Mutating a minibinder against an EthD domain-containing protein

The target is an EthD domain-containing protein from Nocardioides.

Target sequence: MFTVTFVLHEKSGSDRSEALQYWRTTHADVVRRVPGVAHYVQQHALGAPEGEPPFLGVASLSFADEAAFGVAAGSEEFAAAVADVANFADADRLPTAFTEDVVIVG

Starting binder sequence: SEVEIELEVSEDDEGNIYLRVRFRRRRGGREVERRFRMYAKKNATARRLARFAVKFLRRAAEEQDEESIEKALVYMNFIEAVLEYFENQ

Predicted structure:
């Protein structure tokens, strides 16, 4: 699996519940159009041990391999999905990495 | 305007894309500046991502509205991480 992982942050002054709802519904539909997606997982930050959660959530978008990611990356659907993040998350704070799952307990 | 975008794009004979962006945004009387310098070579995926970045940046420069600007900024942050990965392989 070739996975791209995003750490999403709240927009200043935005309603967290509305952002999470948009992500779960509207944005999820946008991502569904991306060709070759093997898995797409949203981890919504529901709280923190103290204070406000340090992020909105974490998204993982997985492809069978790097070649499948390359095909997706060349598509309008993928470009639109990435750009759509601006509608619910902070455009200035979007840490991104390529990750792999190391399953210890499954 | 509250946003200034300077964009330089070139492509060499081998199809490598050089992209230089200076993105300046004023918020509450303060100037916030982001600079991106990207070189997409030999990796077809990196070149495709760079070409989309150019598209979003040109639209933001043309439209100058908050939505277009934020979409371009999200995309630029995304490809900065991606291009670092592909260029370091």
């Amino acid at each position: 699996m070739f996975t791209v992982t995003f750490v999403l942050h709240e927009k200043s002054g935005s309603d967290r519940s509305e952002a999470l709802q948009y992500w779960r519904t509207t944005h999820a539909d946008v991502v569904r159009r991306v060709p070759g997606v093997a898995h797409y997982v949203q981890q919504h930050a529901l709280g923190a041990p103290e204070g406000e959660p340090p992020f909105l959530g974490v998204a993982s978008l997985s492809f069978a391999d790097e070649a499948a990611f390359g095909v997706a990356a060349g598509s309008e659907e993928f470009a639109a999905a990435v750009a759509d993040v601006a509608n619910f998350a902070d455009a200035d704070r979007l840490p991104t990495a390529f990750t792999e799952d190391v399953v210890i307990v499954g | 305007s509250e946003v200034e975008i300077e964009l330089e794009v070139s492509e060499d004979d081998e199809g490598n894309i050089y992209l230089r962006v200076r993105f300046r945004r004023r918020r509450g009387g303060r100037e916030v500046e982001r600079r991106f310098r990207m070189y997409a070579k030999k990796n077809a995926t990196a070149r495709r991502l760079a070409r989309f970045a150019v598209k979003f940046l040109r639209r933001a420069a043309e439209e100058q509205d908050e939505e277009s600007i934020e979409k371009a900024l999200v995309y630029m942050n995304f490809i900065e991480a991606v291009l670092e990965y592909f260029e370091n392989q």

Nothing here was measured: every structure and outcome is a computed prediction.

Per the model, F52M probably impairs recognition of the target relative to the starting binder, our initial reference. In the binder's first helix, F52 lies against target G74, S75, E76 and A79. Methionine reaches the same residues, so the difference may lie in fit: a flat, rigid ring could cover this patch better than a flexible chain. Elsewhere, binder R59 gains a salt bridge to target E76, while binder R27 loses its bridge to target D92.

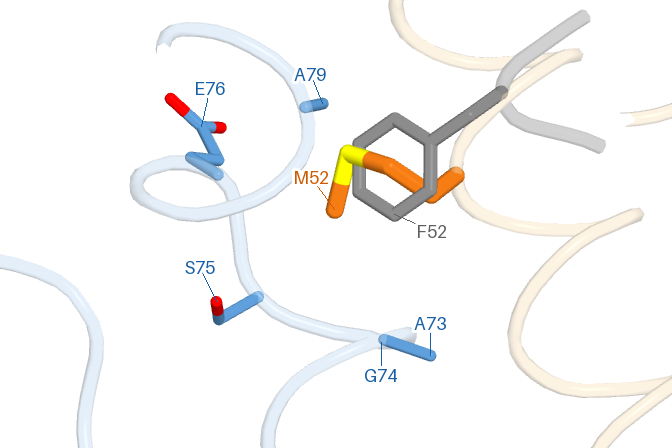
F52M beside target G74, S75, E76 and A79, with the old side chain gray, the new one orange and target residues blue. In every panel, a dashed line is a polar contact in that particular model; only those that persist from model to model count as bonds in the text.

With F52R/V74A introduced, predicted affinity falls sharply. The binder shifts, and R52 touches only target G74. In the second helix, binder V74 had rested on target V82, A86 and A91, whereas alanine meets target V82 and A83. Salt bridges to target K11, E76 and D92 also break. This variant alone cannot tell us which mutation costs more.

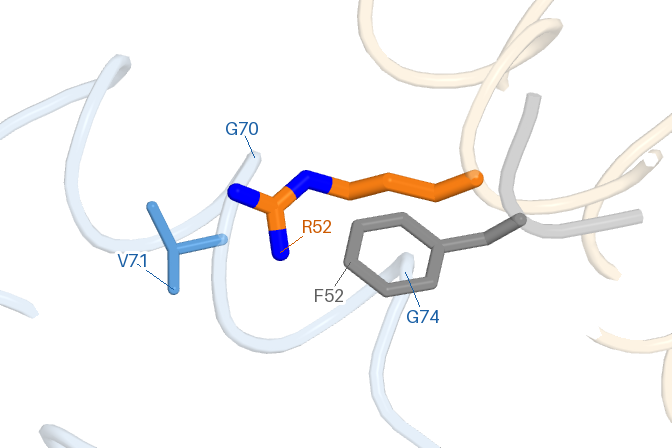
F52R near target G70, V71 and G74, with the old binder superimposed on the new pose.

F52R on its own is predicted to underperform the reference. Arginine forms a salt bridge with target E76 but gives up target G74, S75 and A79. Pairing charges at a surface, where water competes for them, apparently does not repay the loss of the ring's broad contact.

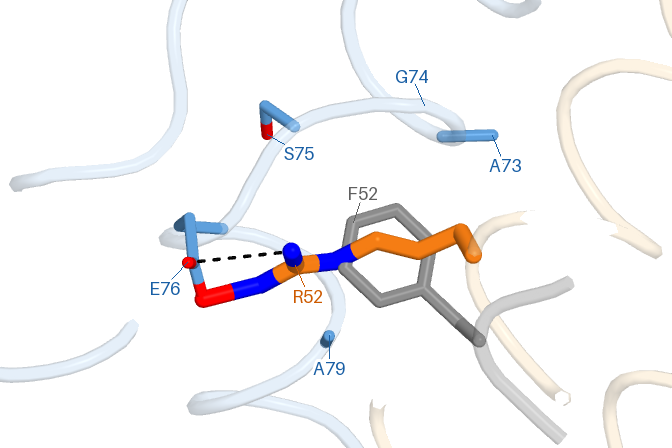
F52R with target G74, S75, E76 and A79.

Once F52H is made, the binder is expected to hold the target much more loosely. Histidine hydrogen-bonds to the backbone of target G74 and still touches target S75 and E76, but leaves target A79, and the binder settles differently. A ring alone seems insufficient, and phenylalanine's size and nonpolar character probably matter too.

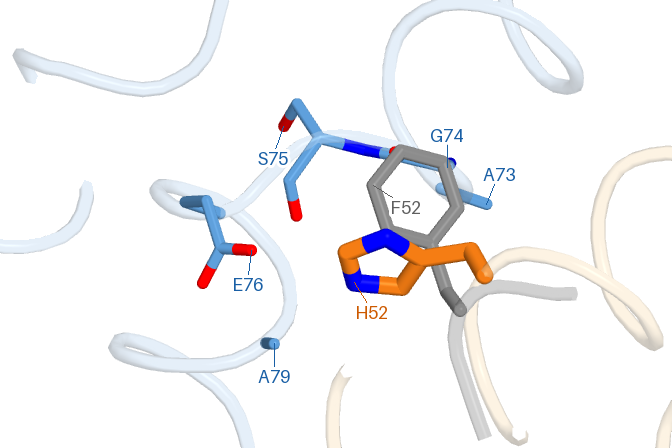
F52H near target G74, S75, E76 and A79, with the old binder superimposed on the new pose.

The model estimates that V74A/Y75F greatly diminishes binding. Binder A74 only grazes target V82 and no longer reaches target A86 or A91. Binder F75, lacking tyrosine's hydroxyl, keeps target A79 but loses target V82. Together the mutations thin the packing around that target valine, a plausible source of the loss.

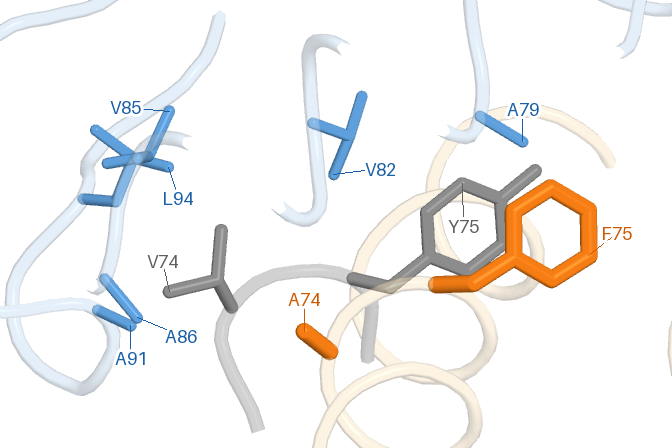
V74A/Y75F with target A79, V82, A86 and A91.

Against the target, the F78V form is predicted to perform better than the reference. Binder F78, in the second helix, had pressed against target F6, F78, V82 and T96, while valine touches just target F6 and V82. Less contact can accompany a better design: perhaps the ring crowds this hydrophobic patch and valine lets the helix sit more comfortably. Binder T45 also gains a hydrogen bond to the backbone of target G70. F78V is carried forward in the new reference.

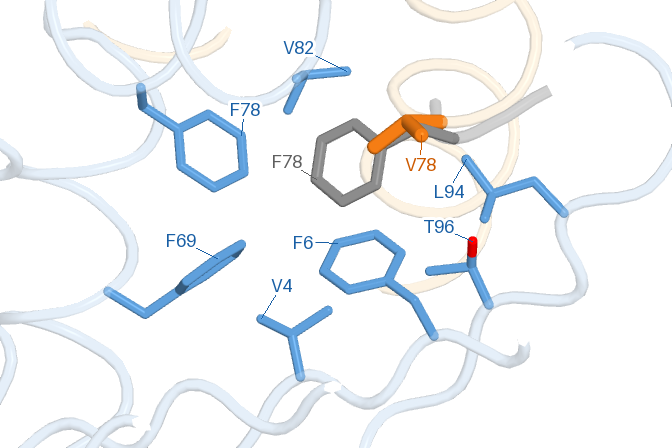
F78V among target F6, F78, V82 and T96.

According to the model, L73I/V78L probably weakens recognition. Binder L73 had only brushed target A91 and D92, and isoleucine now rests on A91. Leucine at binder position 78 regains contact with target F78, but the hydrogen bond from binder T45 is lost. Renewed crowding would fit the previous result, although L73I may share the responsibility.

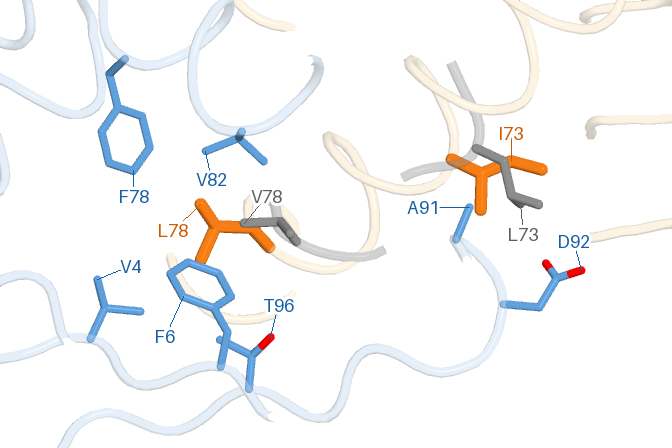
L73I/V78L with target F6, F78, V82, A91 and D92.

With E70Q/F86S in place, computed affinity drops steeply. These positions lie toward opposite ends of the binder's second helix. Neutral Q70 exchanges the salt bridge with target K11 for hydrogen bonds to target D92 and the backbone of target A91. Binder F86 had covered target E66 and F69, whereas the small, polar serine makes no lasting contact. Losing that aromatic cover is a likely cost, though neither mutation is tested alone.

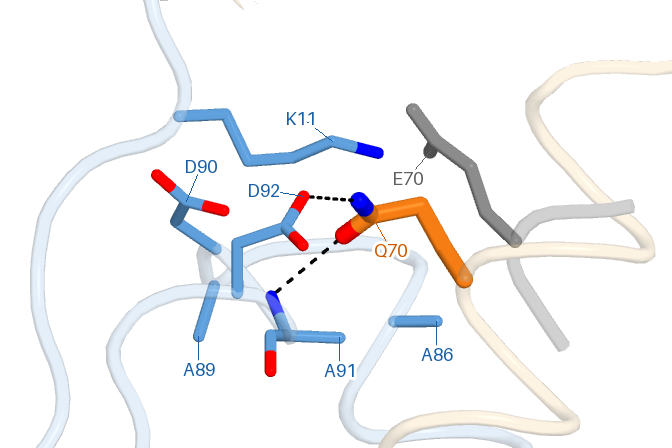
E70Q near target K11, A91 and D92.

F52R/V78M is predicted to fall far short of the reference. Binder R52 pairs with target E76, hydrogen-bonds to the backbone of target G74 and keeps target A79, but leaves target S75. Binder M78 reaches target F78 at the expense of target F6. Arginine was already unfavorable alone, and the long methionine may add a poorer fit in the hydrophobic patch.

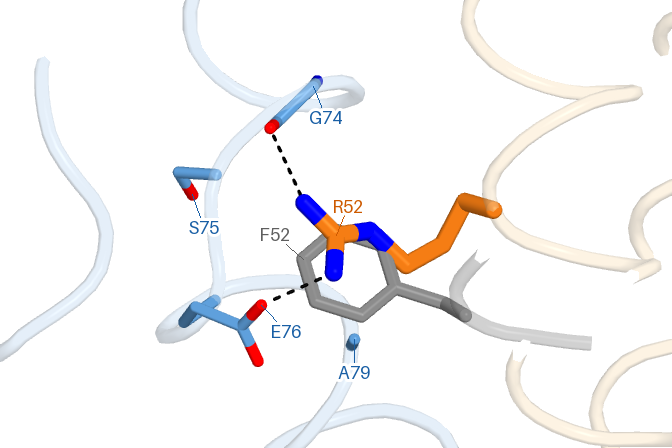
F52R alongside target G74, S75, E76 and A79.

Once L49F/V82D is introduced, the binder is expected to bind far more weakly, and the model cannot place it reliably. In the reference, binder L49 in the first helix touches target A73, and binder V82 in the second lies against target F69 and F98. Burying aspartate's charge against aromatic rings should be costly, and phenylalanine may be too bulky at position 49, but there are no dependable new contacts to check either idea.

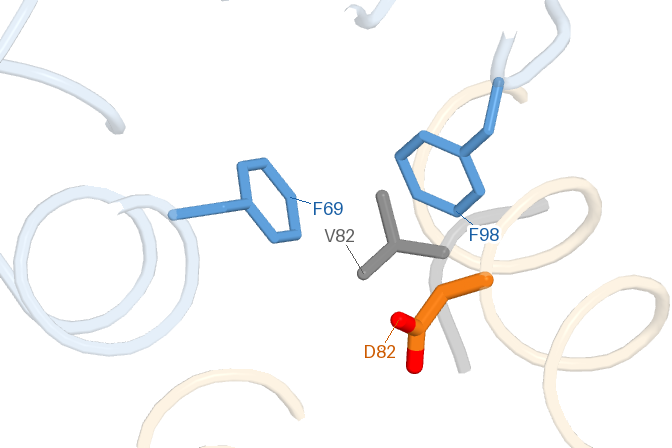
V82D with target F69 and F98.

The model estimates that V74A alone reduces binding. Alanine retains target A91 but loses target V82 and A86, and binder T45 loses its hydrogen bond. This isolates a mutation seen earlier only in pairs, and suggests that valine's branched side chain usefully fills the space between these nonpolar target residues.

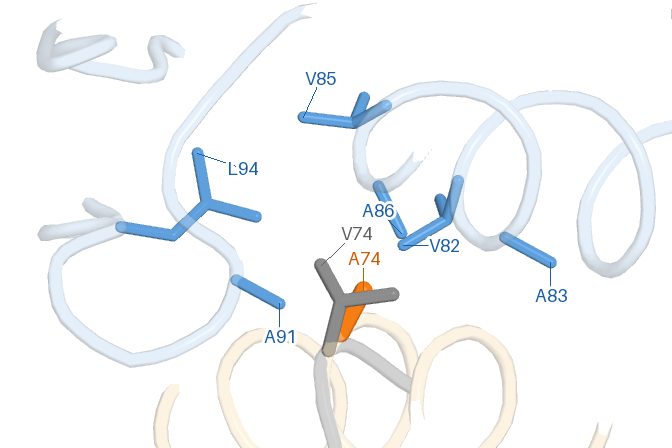
V74A among target V82, A86 and A91.

The E70S/N77Q form does better against the target than the reference in the prediction. Binder S70 gives up the salt bridge to target K11 and only skims target A86 and A91. Farther along the second helix, binder N77 had hydrogen-bonded to the backbone of target A91, and the longer glutamine also reaches the backbone of target L94. Binder R34 gains a hydrogen bond to the backbone of target D92, and binder V78 now meets target F78. A firmer hold on this target loop may explain the gain, though the credit belongs to the pair. Both mutations join the reference.

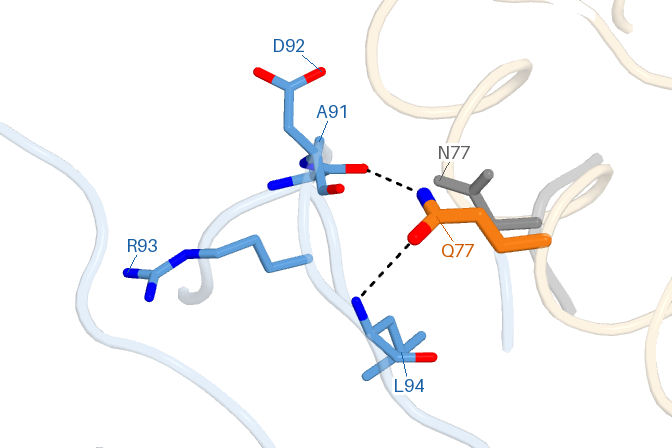
N77Q beside target A91, D92, R93 and L94.

Per the model, M38I/F52R probably impairs recognition severely. Binder position 38, on the third strand, has no persistent target contact with either side chain. R52 hydrogen-bonds to the backbone of target G74 and touches target E76, but loses target S75 and A79. This echoes the other replacements of F52, although M38I could also act through the binder's own fold.

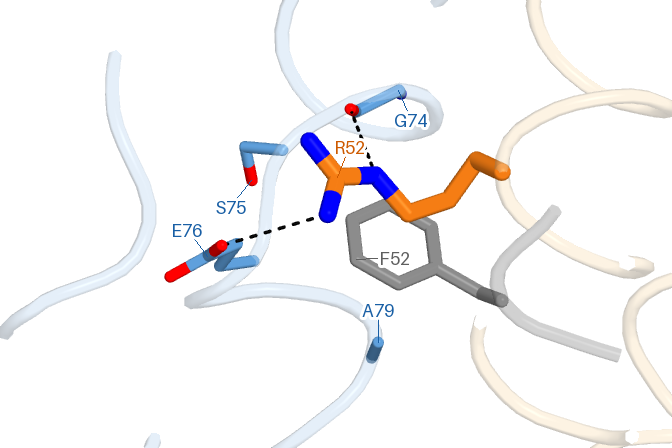
F52R near target G74, S75, E76 and A79.

With R27D/R48L introduced, predicted affinity falls a long way, and no trustworthy arrangement of the complex emerges. In the reference, binder R27 on the second strand forms a salt bridge with target D92, which aspartate would be expected to repel. Binder R48 in the first helix lies against target G74 and hydrogen-bonds to its backbone, a bond that leucine's side chain cannot make. Either change could be responsible.

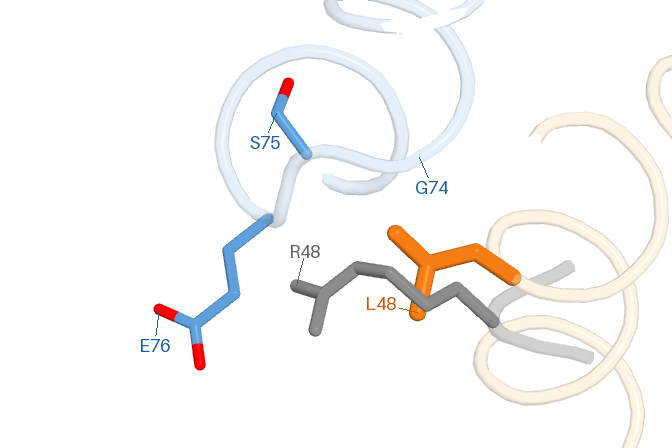
R48L near target G74, S75 and E76, with the variant superimposed on the earlier design's pose.

V82I is computed to underperform the reference. Isoleucine keeps the binder valine's contacts with target F69 and F98 and adds target F78. Other contacts rearrange: binder Y85 gains a hydrogen bond to target E66, while binder F56 loses target A83 and binder F86 loses target F2. The contacts give no clear explanation, though the extra methyl group may overfill a snug site.

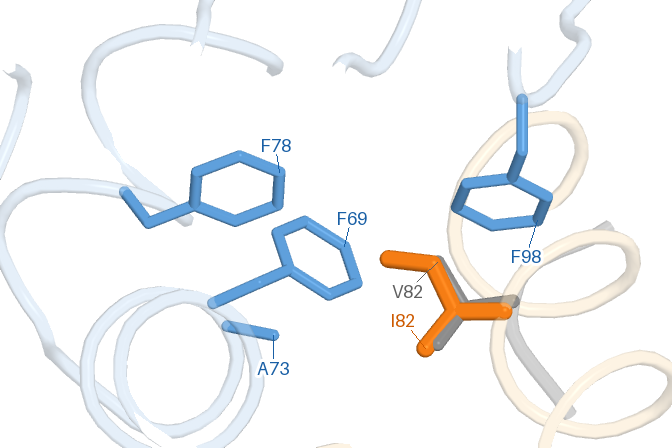
V82I among target F69, A73, F78 and F98.

Once E31V/Y39R is made, the binder is predicted to hold the target more tightly. Both positions are on the binder's third strand, and neither engages the target steadily before or after. The changes appear in the first helix, where binder R59 gains a salt bridge to target E76, binder F52 regains target G74, and binder R48 replaces T45 in bonding to the backbone of target G70. The effect seems indirect, perhaps through the binder's fold or its more positive charge, and the contacts do not settle it. Both mutations are kept.

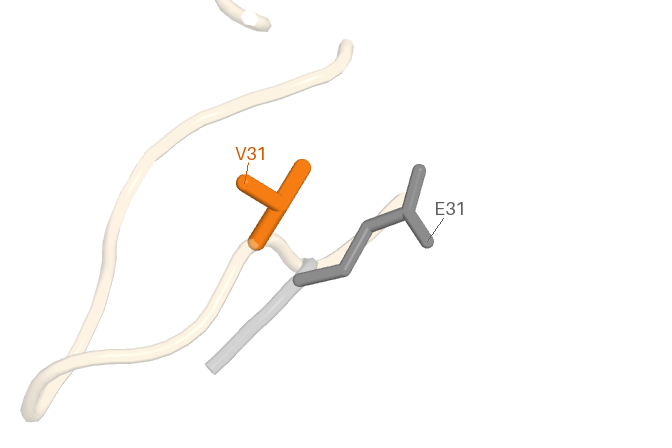
E31V, with the old binder superimposed on the new pose and no target residue near enough to draw.

The best design overall carries E31V/Y39R/E70S/N77Q/F78V. It is predicted to be far better than the starting binder, and its interface is modelled with confidence.

Final binder sequence: SEVEIELEVSEDDEGNIYLRVRFRRRRGGRVVERRFRMRAKKNATARRLARFAVKFLRRAAEEQDEESISKALVYMQVIEAVLEYFENQ

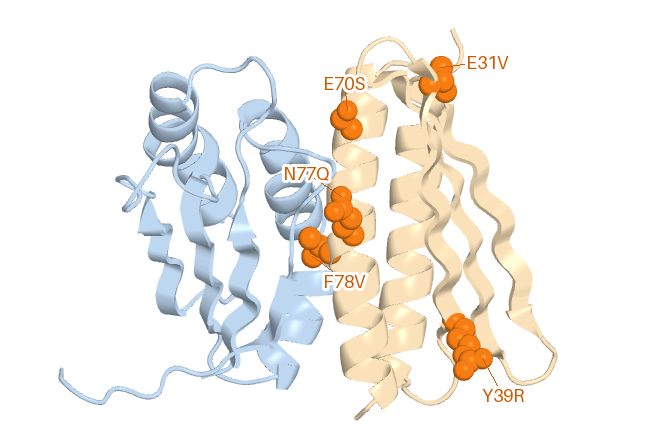
The final complex, with the target pale blue, the binder pale orange and side chains that differ from the start as orange spheres.

The predictions favor a binder whose second helix brings modest nonpolar side chains to the target's hydrophobic surface. Valine suits binder position 74 against target V82, A86 and A91, position 78 against target F6, F78 and V82, and position 82 against target F69 and F98. Size matters in both directions, since alanine at 74, phenylalanine at 78 and isoleucine at 82 each fare worse. The best design keeps aromatic rings around these valines, with binder F52 over target G74, S75, E76 and A79, and binder Y85 and F86 over target F2, E66, F69 and F98.

For polar contacts, the predictions favor binder Q77, tested together with S70, reaching the backbone of target A91 and L94. The best design also places binder R25, R27 and R34 at target D92, binder R48 at the backbone of target G70, and binder R59 at target E76. The model disfavors replacing binder F52 with methionine, histidine or arginine, even when a new polar bond forms. On the weaker evidence of paired mutations, it also argues against acidic residues at binder positions 27 and 82, and against giving up binder R48 or F86.